Scientist: A cysteine on a β-strand lies at the heart of the site on our target, the host attachment protein from Xanthomonadales.

The target sequence is: MSNTWILVADAGRARLLELADSGRKLSEVACYTNPDARLPGKESTTDRPPTVNESMGGTRHAIEPHTSLREKTMERFAHLLNTALERGREEHRYESLVLVAPSRFLGALHGCMDKPLRDRVVEEVHHDYTALSVAELRERLPTKLFL

The starting minibinder is: SVRILRYKVEMSGDKSEDRQAFKVKVDKDGIVIMERIKEPGQKELSDEAEEAFSEAFHKVIDYLQDNRDDKPAEYPVKIRITKDNEIEIEITEV

Co-folded model of the target and the binder:
């Protein structure tokens, strides 16, 4: 008998589901939110022109792009999720792991995933399904997982 | 202090009362972590009840994101489906 864990995530939230009872029972066992994923930079372009209120002697300085900050918060979130997945592996809560996330976030997860955890991954789905109901997840995920 | 959220759900299945316990933690980086607590002898939920509890997860997270201090904290959370098809969420602030 084996359980499958399914991580459904993006940079701002993650849901951890357990598929048990030979694929017949899908339960949500944990969820996570990352408040830093809602960085002001997405909205700052409408509220404040980037060049007007910054008197610019700064074009010669090393400019740290907002993507660098966004990448660091994403990597921190991915690391926390990997820690949770590793704990579940050590506790024998699952034998197979499915990752469901946009390609960029899958890259962040893999960047801090060690070999024992990677060896549990049997499927990757490159989509942001974090907003789907449990029933909708069951419809969208590969049917072989439920057999 | 105890906060209670209550709302109606549409369910056509078993009207028996269901209860689930959760631990919610806010870490030093502000990440909210909500984990189901597995208790011995806990009965299996219907698919309809699992969907209702999943929706309740999102309501707890939305509530905590809007109403918490920024300090690390733990919140015991109890969620139950009443016989009258209501979800009752009890959040205990410590």
């Amino acid at each position: 008998m084996s359980n499958t864990w399914i991580l459904v995530a993006d940079a701002g939230r993650a849901r951890l589901l357990e598929l048990a009872d030979s694929g017949r029972k899908l339960s949500e066992v944990a969820c996570y939110t990352n408040p830093d994923a809602r960085l002001p930079g997405k909205e700052s372009t409408t509220d404040r022109p980037p060049t007007v209120n910054e008197s610019m002697g700064g074009t010669r300085h090393a400019i740290e792009p907002h993507t660098s900050l966004r990448e660091k918060t994403m990597e921190r979130f991915a690391h926390l999720l990997n820690t949770a997945l590793e704990r579940g592996r050590e506790e024998h809560r699952y034998e197979s792991l499915v990752l469901v996330a946009p390609s960029r976030f899958l890259g962040a997860l893999h960047g801090c995933m060690d070999k024992p955890l990677r060896d549990r991954v049997v499927e990757e789905v490159h989509h942001d399904y974090t907003a789907l109901s449990v029933a909708e997840l069951r419809e969208r995920l590969p049917t072989k997982l439920f057999l | 202090s105890v906060r209670i959220l209550r709302y109606k759900v549409e369910m056509s299945g078993d009207k028996s009362e269901d209860r689930q316990a959760f631990k919610v933690k806010v870490d030093k980086d502000g990440i909210v972590i909500m984990e189901r607590i597995k208790e011995p002898g806990q009965k299996e939920l219907s698919d309809e009840a699992e969907e209702a509890f999943s929706e309740a997860f999102h309501k707890v997270i939305d509530y905590l994101q809007d109403n918490r201090d920024d300090k690390p904290a733990e919140y015991p959370v109890k969620i139950r489906i009443t016989k009258d098809n209501e979800i009752e969420i009890e959040i205990t602030e410590v």

Colleague: Every structure and outcome here is predicted from a model of the interface, with nothing measured. The binder's third strand pairs with target Val29, Cys31 and Thr33, while its helix lies alongside and reaches target Val134.

Scientist: Gain, loss or no change from Gln65→Tyr in the binder?

Colleague: No real change is predicted, so we keep the starting design. On the binder helix, Gln65 only grazes target Thr33 and Arg38. The tyrosine rests against target Pro35, but that contact seems to add little.

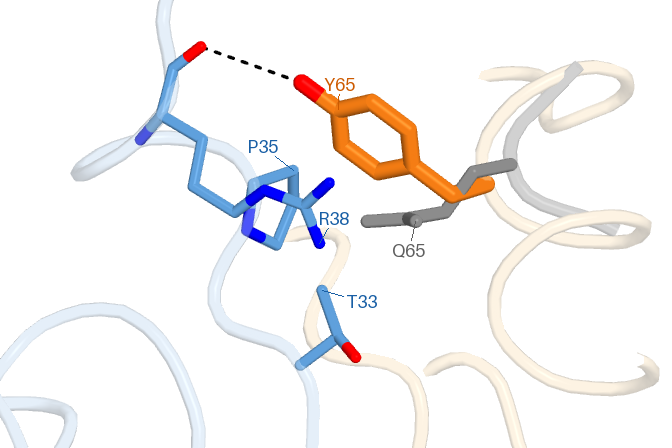
Gln65→Tyr near target Thr33, Pro35 and Arg38, with the old side chain gray, the new one orange and target residues blue. Throughout, dashed lines are the polar contacts of just the one model drawn; the text counts only contacts that most of the models share.

Scientist: True or false: Gly30→Ile/Glu51→Ile strengthens binding.

Colleague: False; predicted binding weakens, and we drop the mutant. Binder Glu51, on the helix, hydrogen-bonds to target Ser133 and the backbone of Val134 and Ala135, which an isoleucine side chain cannot do. On the third strand, Ile30 gains contact with target Pro35 and Arg76. The lost bonds may outweigh that, though neither swap is tested alone.

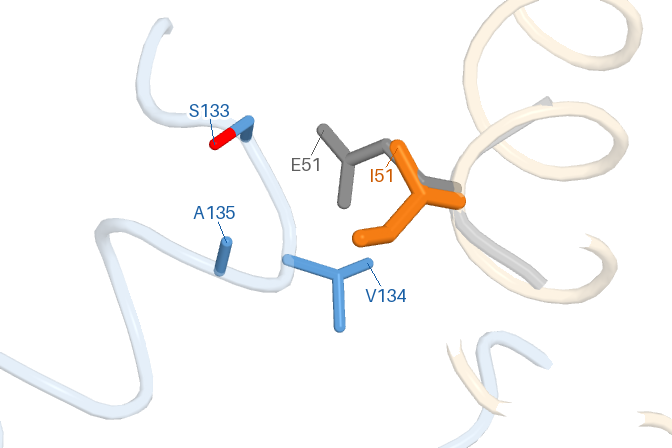
Glu51→Ile beside target Ser133, Val134 and Ala135.

Scientist: In the model, does Asp18→His/Asp27→Lys tighten or loosen the complex?

Colleague: It tightens the modelled complex, making this the best design so far. Both swaps are on the binder's second strand, where position 18 has no lasting target contact before or after. Asp27 hardly reaches target Leu80, whereas lysine lies against it, plausibly using its long hydrocarbon stem. Binder His58 also gains a hydrogen bond to target Glu28. The credit belongs to the pair.

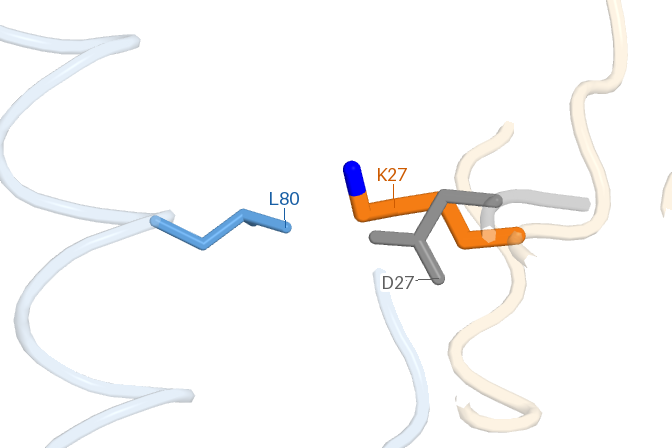
Asp27→Lys beside target Leu80.

Scientist: Building on that, is Asp29→Ser a gain, a loss or no change?

Colleague: Essentially no change in predicted binding, so Asp29 stays. This binder loop residue forms a salt bridge with target Arg76, while serine only brushes Arg76 and Asp36. The bridge appears dispensable.

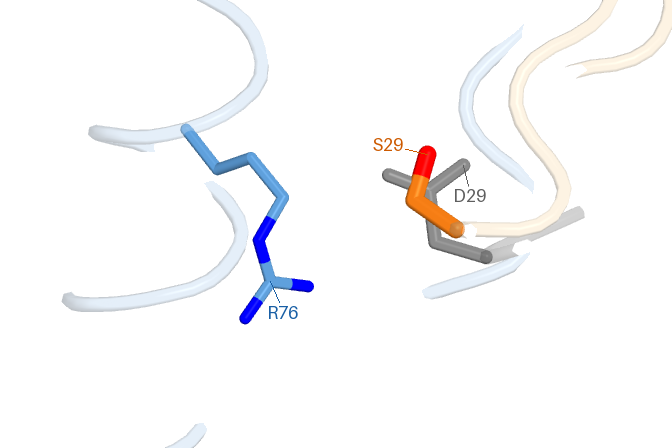
Asp29→Ser beside target Arg76.

Scientist: True or false: Ser46→Asn/Glu51→Arg improves binding.

Colleague: False; binding is predicted to be far weaker. Arg51 loses all of the glutamate's contacts with target Ser133, Val134 and Ala135. A target helix begins there, and the exposed backbone amides at a helix start generally favor negative charge, so the reversal is a likely cause. In the binder loop, Asn46 also gives up a faint contact with target Lys25, which loses its bonds to binder Leu45 and Asp47.

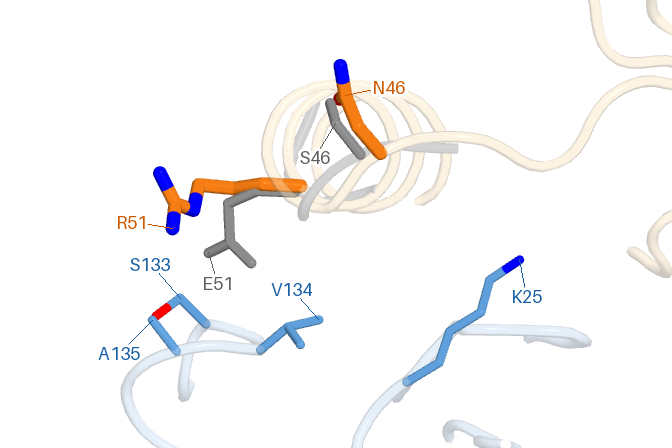
Ser46→Asn/Glu51→Arg with target Lys25, Ser133, Val134 and Ala135.

Scientist: Does Leu45→Gln/Ser46→Asp tighten or loosen the complex?

Colleague: It loosens it in the model. The backbone of binder Leu45 hydrogen-bonds to target Lys25, and Ser46 skims the same residue. Neither replacement holds a steady target contact, perhaps because the loop shifts.

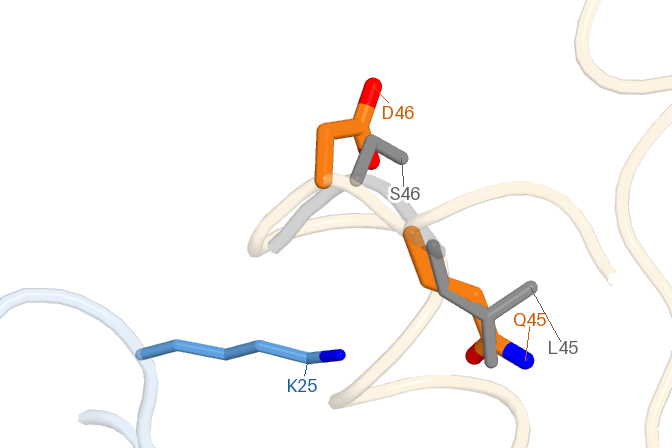
Leu45→Gln/Ser46→Asp near target Lys25.

Scientist: Gain, loss or no change from Leu45→Asp alone?

Colleague: No appreciable change is predicted, and the swap is left out. Aspartate keeps the backbone bond to target Lys25, suggesting that the loop's placement matters more than the leucine side chain. Binder Arg36 loses its hydrogen bond to the backbone of target Glu28 at no evident cost.

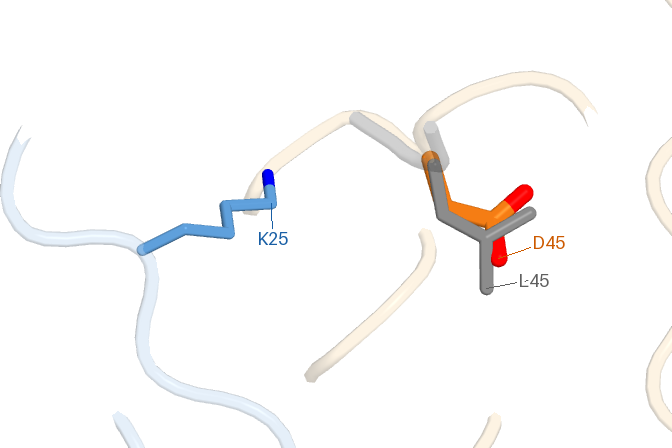
Leu45→Asp near target Lys25.

Scientist: True or false: Arg36→Lys/Gln65→Gly strengthens binding.

Colleague: False; computed binding gets weaker. On the binder strand, Lys36 still pairs with target Val29 but lacks arginine's bond to the Glu28 backbone. Gly65 loses the packing against target Thr33 that glutamine has in the best design so far. Glycine also tends to destabilize helices, so either swap could contribute.

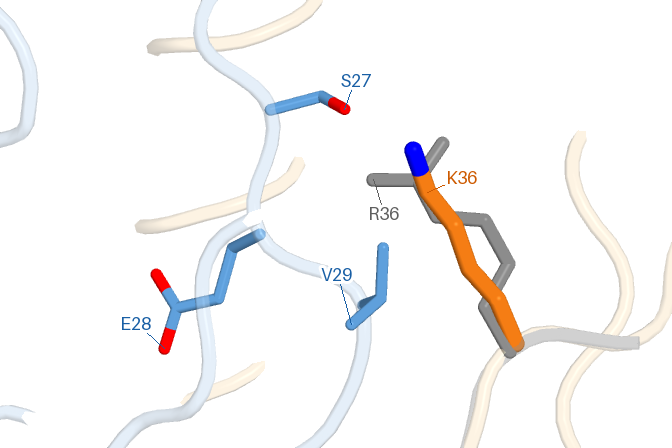
Arg36→Lys with target Ser27, Glu28 and Val29.

Scientist: Is the complex tighter or looser with Met34→Val/Arg36→Leu?

Colleague: Looser, by prediction. Both binder strand positions keep their backbone pairing, with target Cys31 and Val29 respectively. Arginine's bond to target Glu28 goes, as does the bridge from binder Asp29 to target Arg76. Other mutants lose each of those harmlessly, so the contacts don't fully explain this result.

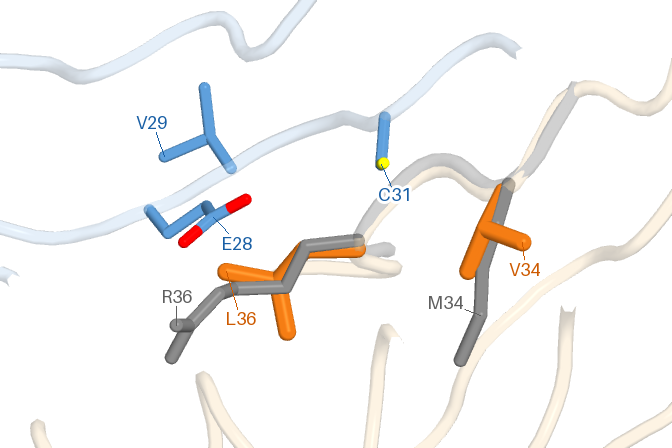
Met34→Val/Arg36→Leu with target Glu28, Val29 and Cys31.

Scientist: Gain, loss or no change from Ile61→Trp/Gln65→Tyr?

Colleague: A large predicted loss. Ile61, on the binder helix, sits against target Cys31 and Thr33. Tryptophan adds target Arg13 and Tyr32 and a hydrogen bond to Thr33, while Tyr65 trades Thr33 for target Pro35 and Arg38. Binder Phe57, however, loses target Val29. Since Tyr65 alone is neutral in the starting design, I suspect the bulky tryptophan disturbs how the helix sits.

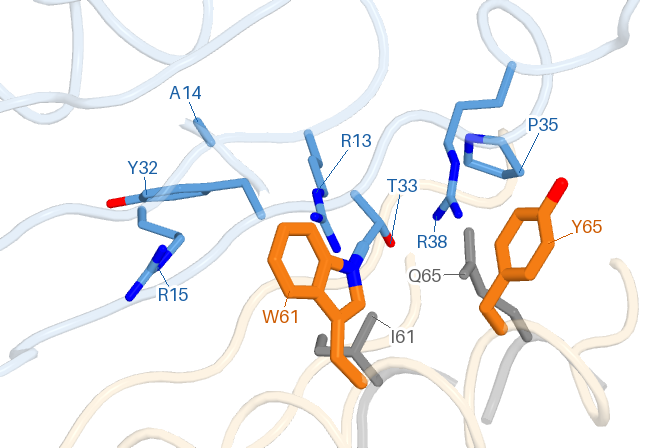
Ile61→Trp/Gln65→Tyr with target Arg13, Tyr32, Thr33, Pro35 and Arg38.

Scientist: True or false: Lys59→Val/Ile61→Met strengthens binding.

Colleague: True, predicted binding improves, and this becomes the best design so far. Met61 keeps target Cys31 and Thr33 and adds Tyr32. A flexible chain may fit this surface where a rigid double ring is awkward. Binder position 59, also on the helix, has no steady target contact either way, though an indirect contribution remains possible.

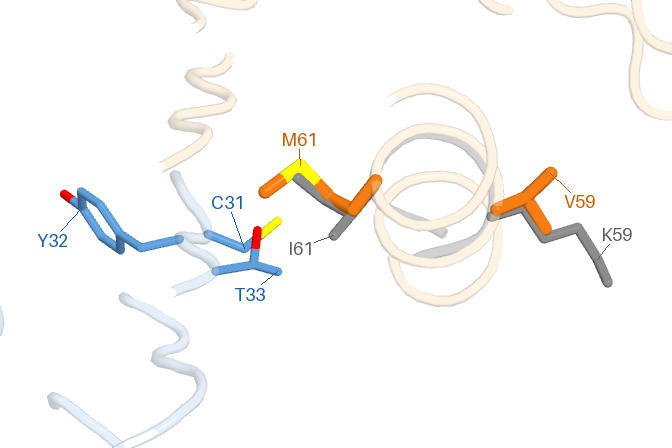
Lys59→Val/Ile61→Met with target Cys31, Tyr32 and Thr33.

Scientist: Does Phe57→Met tighten or loosen that complex?

Colleague: It tightens the modelled complex, so we carry it forward. Phe57, on the binder helix, covers target Glu28 through Cys31, and methionine keeps all but Val29. Meanwhile binder Met34 settles against target Cys31, and His58 recovers a hydrogen bond to target Glu28 that the previous mutant lacks. The slimmer side chain probably lets its neighbors fit better.

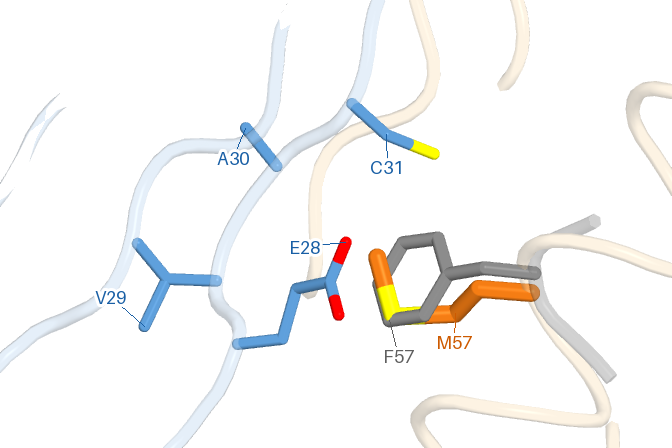
Phe57→Met with target Glu28, Val29, Ala30 and Cys31.

Scientist: Gain, loss or no change from Gly30→Asn/Ser54→Asp?

Colleague: A predicted loss. Ser54, on the binder helix, hydrogen-bonds to target Glu28. Aspartate instead puts a negative charge beside that acid, and binder Glu50 and Glu51 lose bonds to target Ser27 and Val134. Repulsion is a plausible cause. Still, Asn30 now presses on target Pro35, and both mutants that replace Gly30 fare worse, so that swap may matter too.

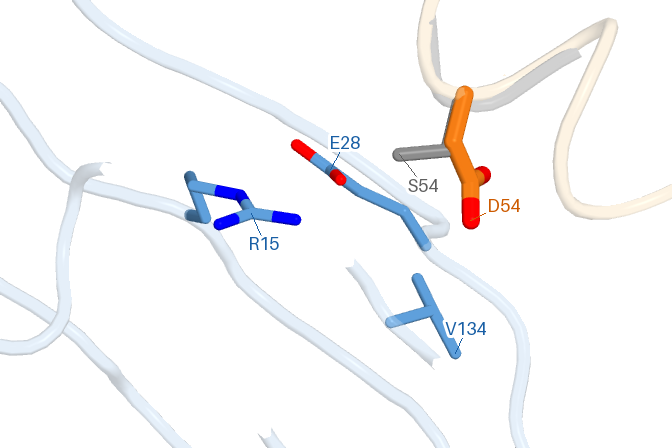
Ser54→Asp with target Arg15, Glu28 and Val134.

Scientist: True or false: Met34→Trp/Glu51→Val improves binding.

Colleague: False; expected binding is much weaker. Trp34 keeps the strand pairing and spreads over target Glu28 through Cys31, but binder Met57 loses target Glu28 and Ala30, as if crowded out. Val51 only grazes target Val134 and Ala135, without glutamate's hydrogen bonds. Either swap could be costly.

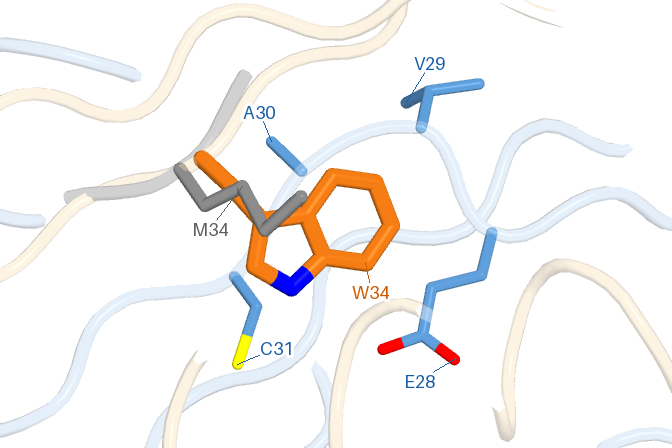
Met34→Trp with target Glu28, Val29, Ala30 and Cys31.

Scientist: In the model, does Val32→Ala/Arg36→Ile tighten or loosen the complex?

Colleague: Neither; the modelled complex is about as tight, so we keep neither swap. Both binder strand positions retain their backbone bonds, to target Thr33 and Val29, although arginine's bond to target Glu28 disappears. Arginine thus seems optional here, perhaps because isoleucine suits a strand well.

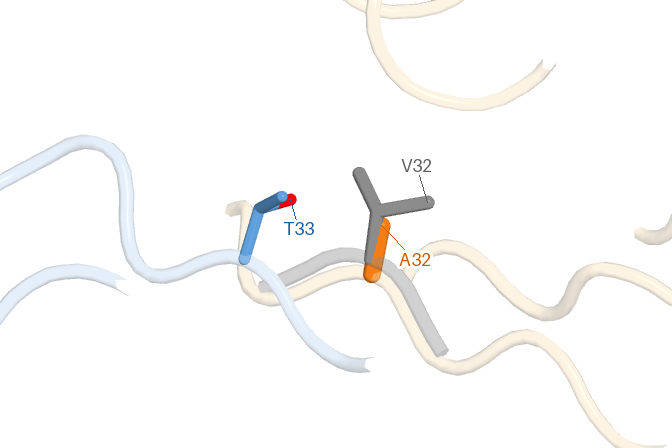
Val32→Ala beside target Thr33.

Scientist: Gain, loss or no change from Asp47→Glu/His58→Asn?

Colleague: No clear change is predicted, and the best design so far stands. On the binder helix, position 47 stays at the fringe of the interface. His58 leans on and hydrogen-bonds to target Arg15 and Glu28, and asparagine loses all of that. New links from binder Glu44 to target Lys25 and binder Ser54 to target Arg15 may compensate.

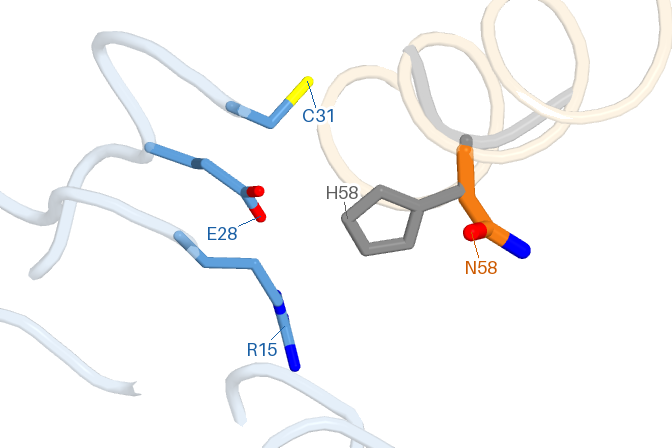
His58→Asn with target Arg15, Glu28 and Cys31.

Scientist: True or false: Asp47→Thr strengthens binding.

Colleague: False; predicted binding is essentially unchanged, so Asp47 stays. It only skims target Arg24 and Lys25, and threonine makes no lasting contact. Binder Glu51 also loses its bonds to the backbone of target Val134 and Ala135. The contacts don't explain why that costs nothing, which cautions against crediting those bonds alone for glutamate's apparent value.

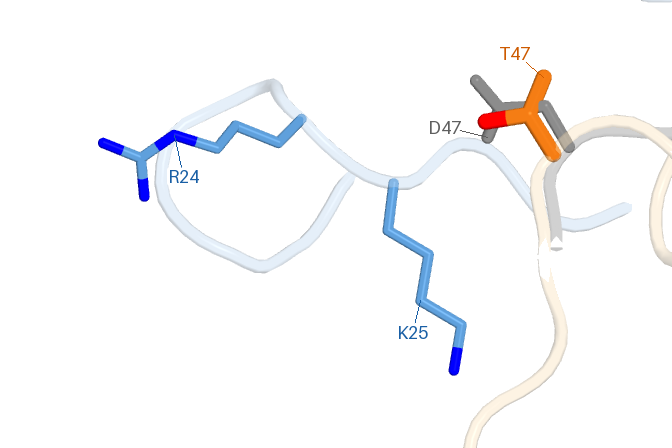
Asp47→Thr near target Arg24 and Lys25.

Scientist: Which design is best overall?

Colleague: The one carrying Asp18→His/Asp27→Lys/Phe57→Met/Lys59→Val/Ile61→Met. It is predicted to bind far better than the start, and its interface is modelled with confidence.

Its sequence is: SVRILRYKVEMSGDKSEHRQAFKVKVKKDGIVIMERIKEPGQKELSDEAEEAFSEAMHVVMDYLQDNRDDKPAEYPVKIRITKDNEIEIEITEV

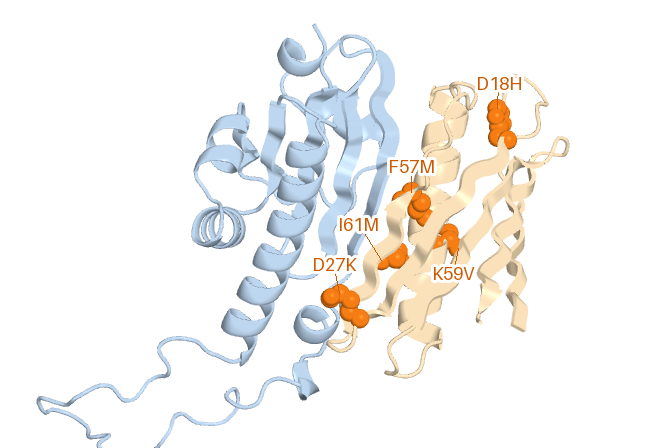
The final complex, with the target pale blue, the binder pale orange and side chains that differ from the start as orange spheres.

Scientist: So what does this target want from a binder?

Colleague: The predictions favor a strand whose positions 32, 34 and 36 pair through their backbones with target Thr33, Cys31 and Val29. Beside it, binder Ile31, Ile33 and probably the stem of Lys27 supply nonpolar surface for target Tyr32, Phe77 and Leu80.

On the binder helix, they favor flexible hydrophobic side chains over target Cys31: methionine at 57, which is tested alone, and at 61, which is tested in a pair. They also favor a small, neutral hydrogen-bonding residue at 54 facing target Glu28, and glutamate at 51 facing the helix start at target Val134. Every mutant lacking Glu51 fares worse, although each has a second swap. The binder loop at 45 seems best kept within backbone-bonding reach of target Lys25, while positions 29 and 47 tolerate the swaps tried.

As far as paired swaps can show, the predictions argue against tryptophan at binder positions 34 and 61, negative charge at 54, and a positive or hydrophobic residue at 51. Around this cysteine, they favor side chains that fit with their neighbors over ones that simply touch more of the target.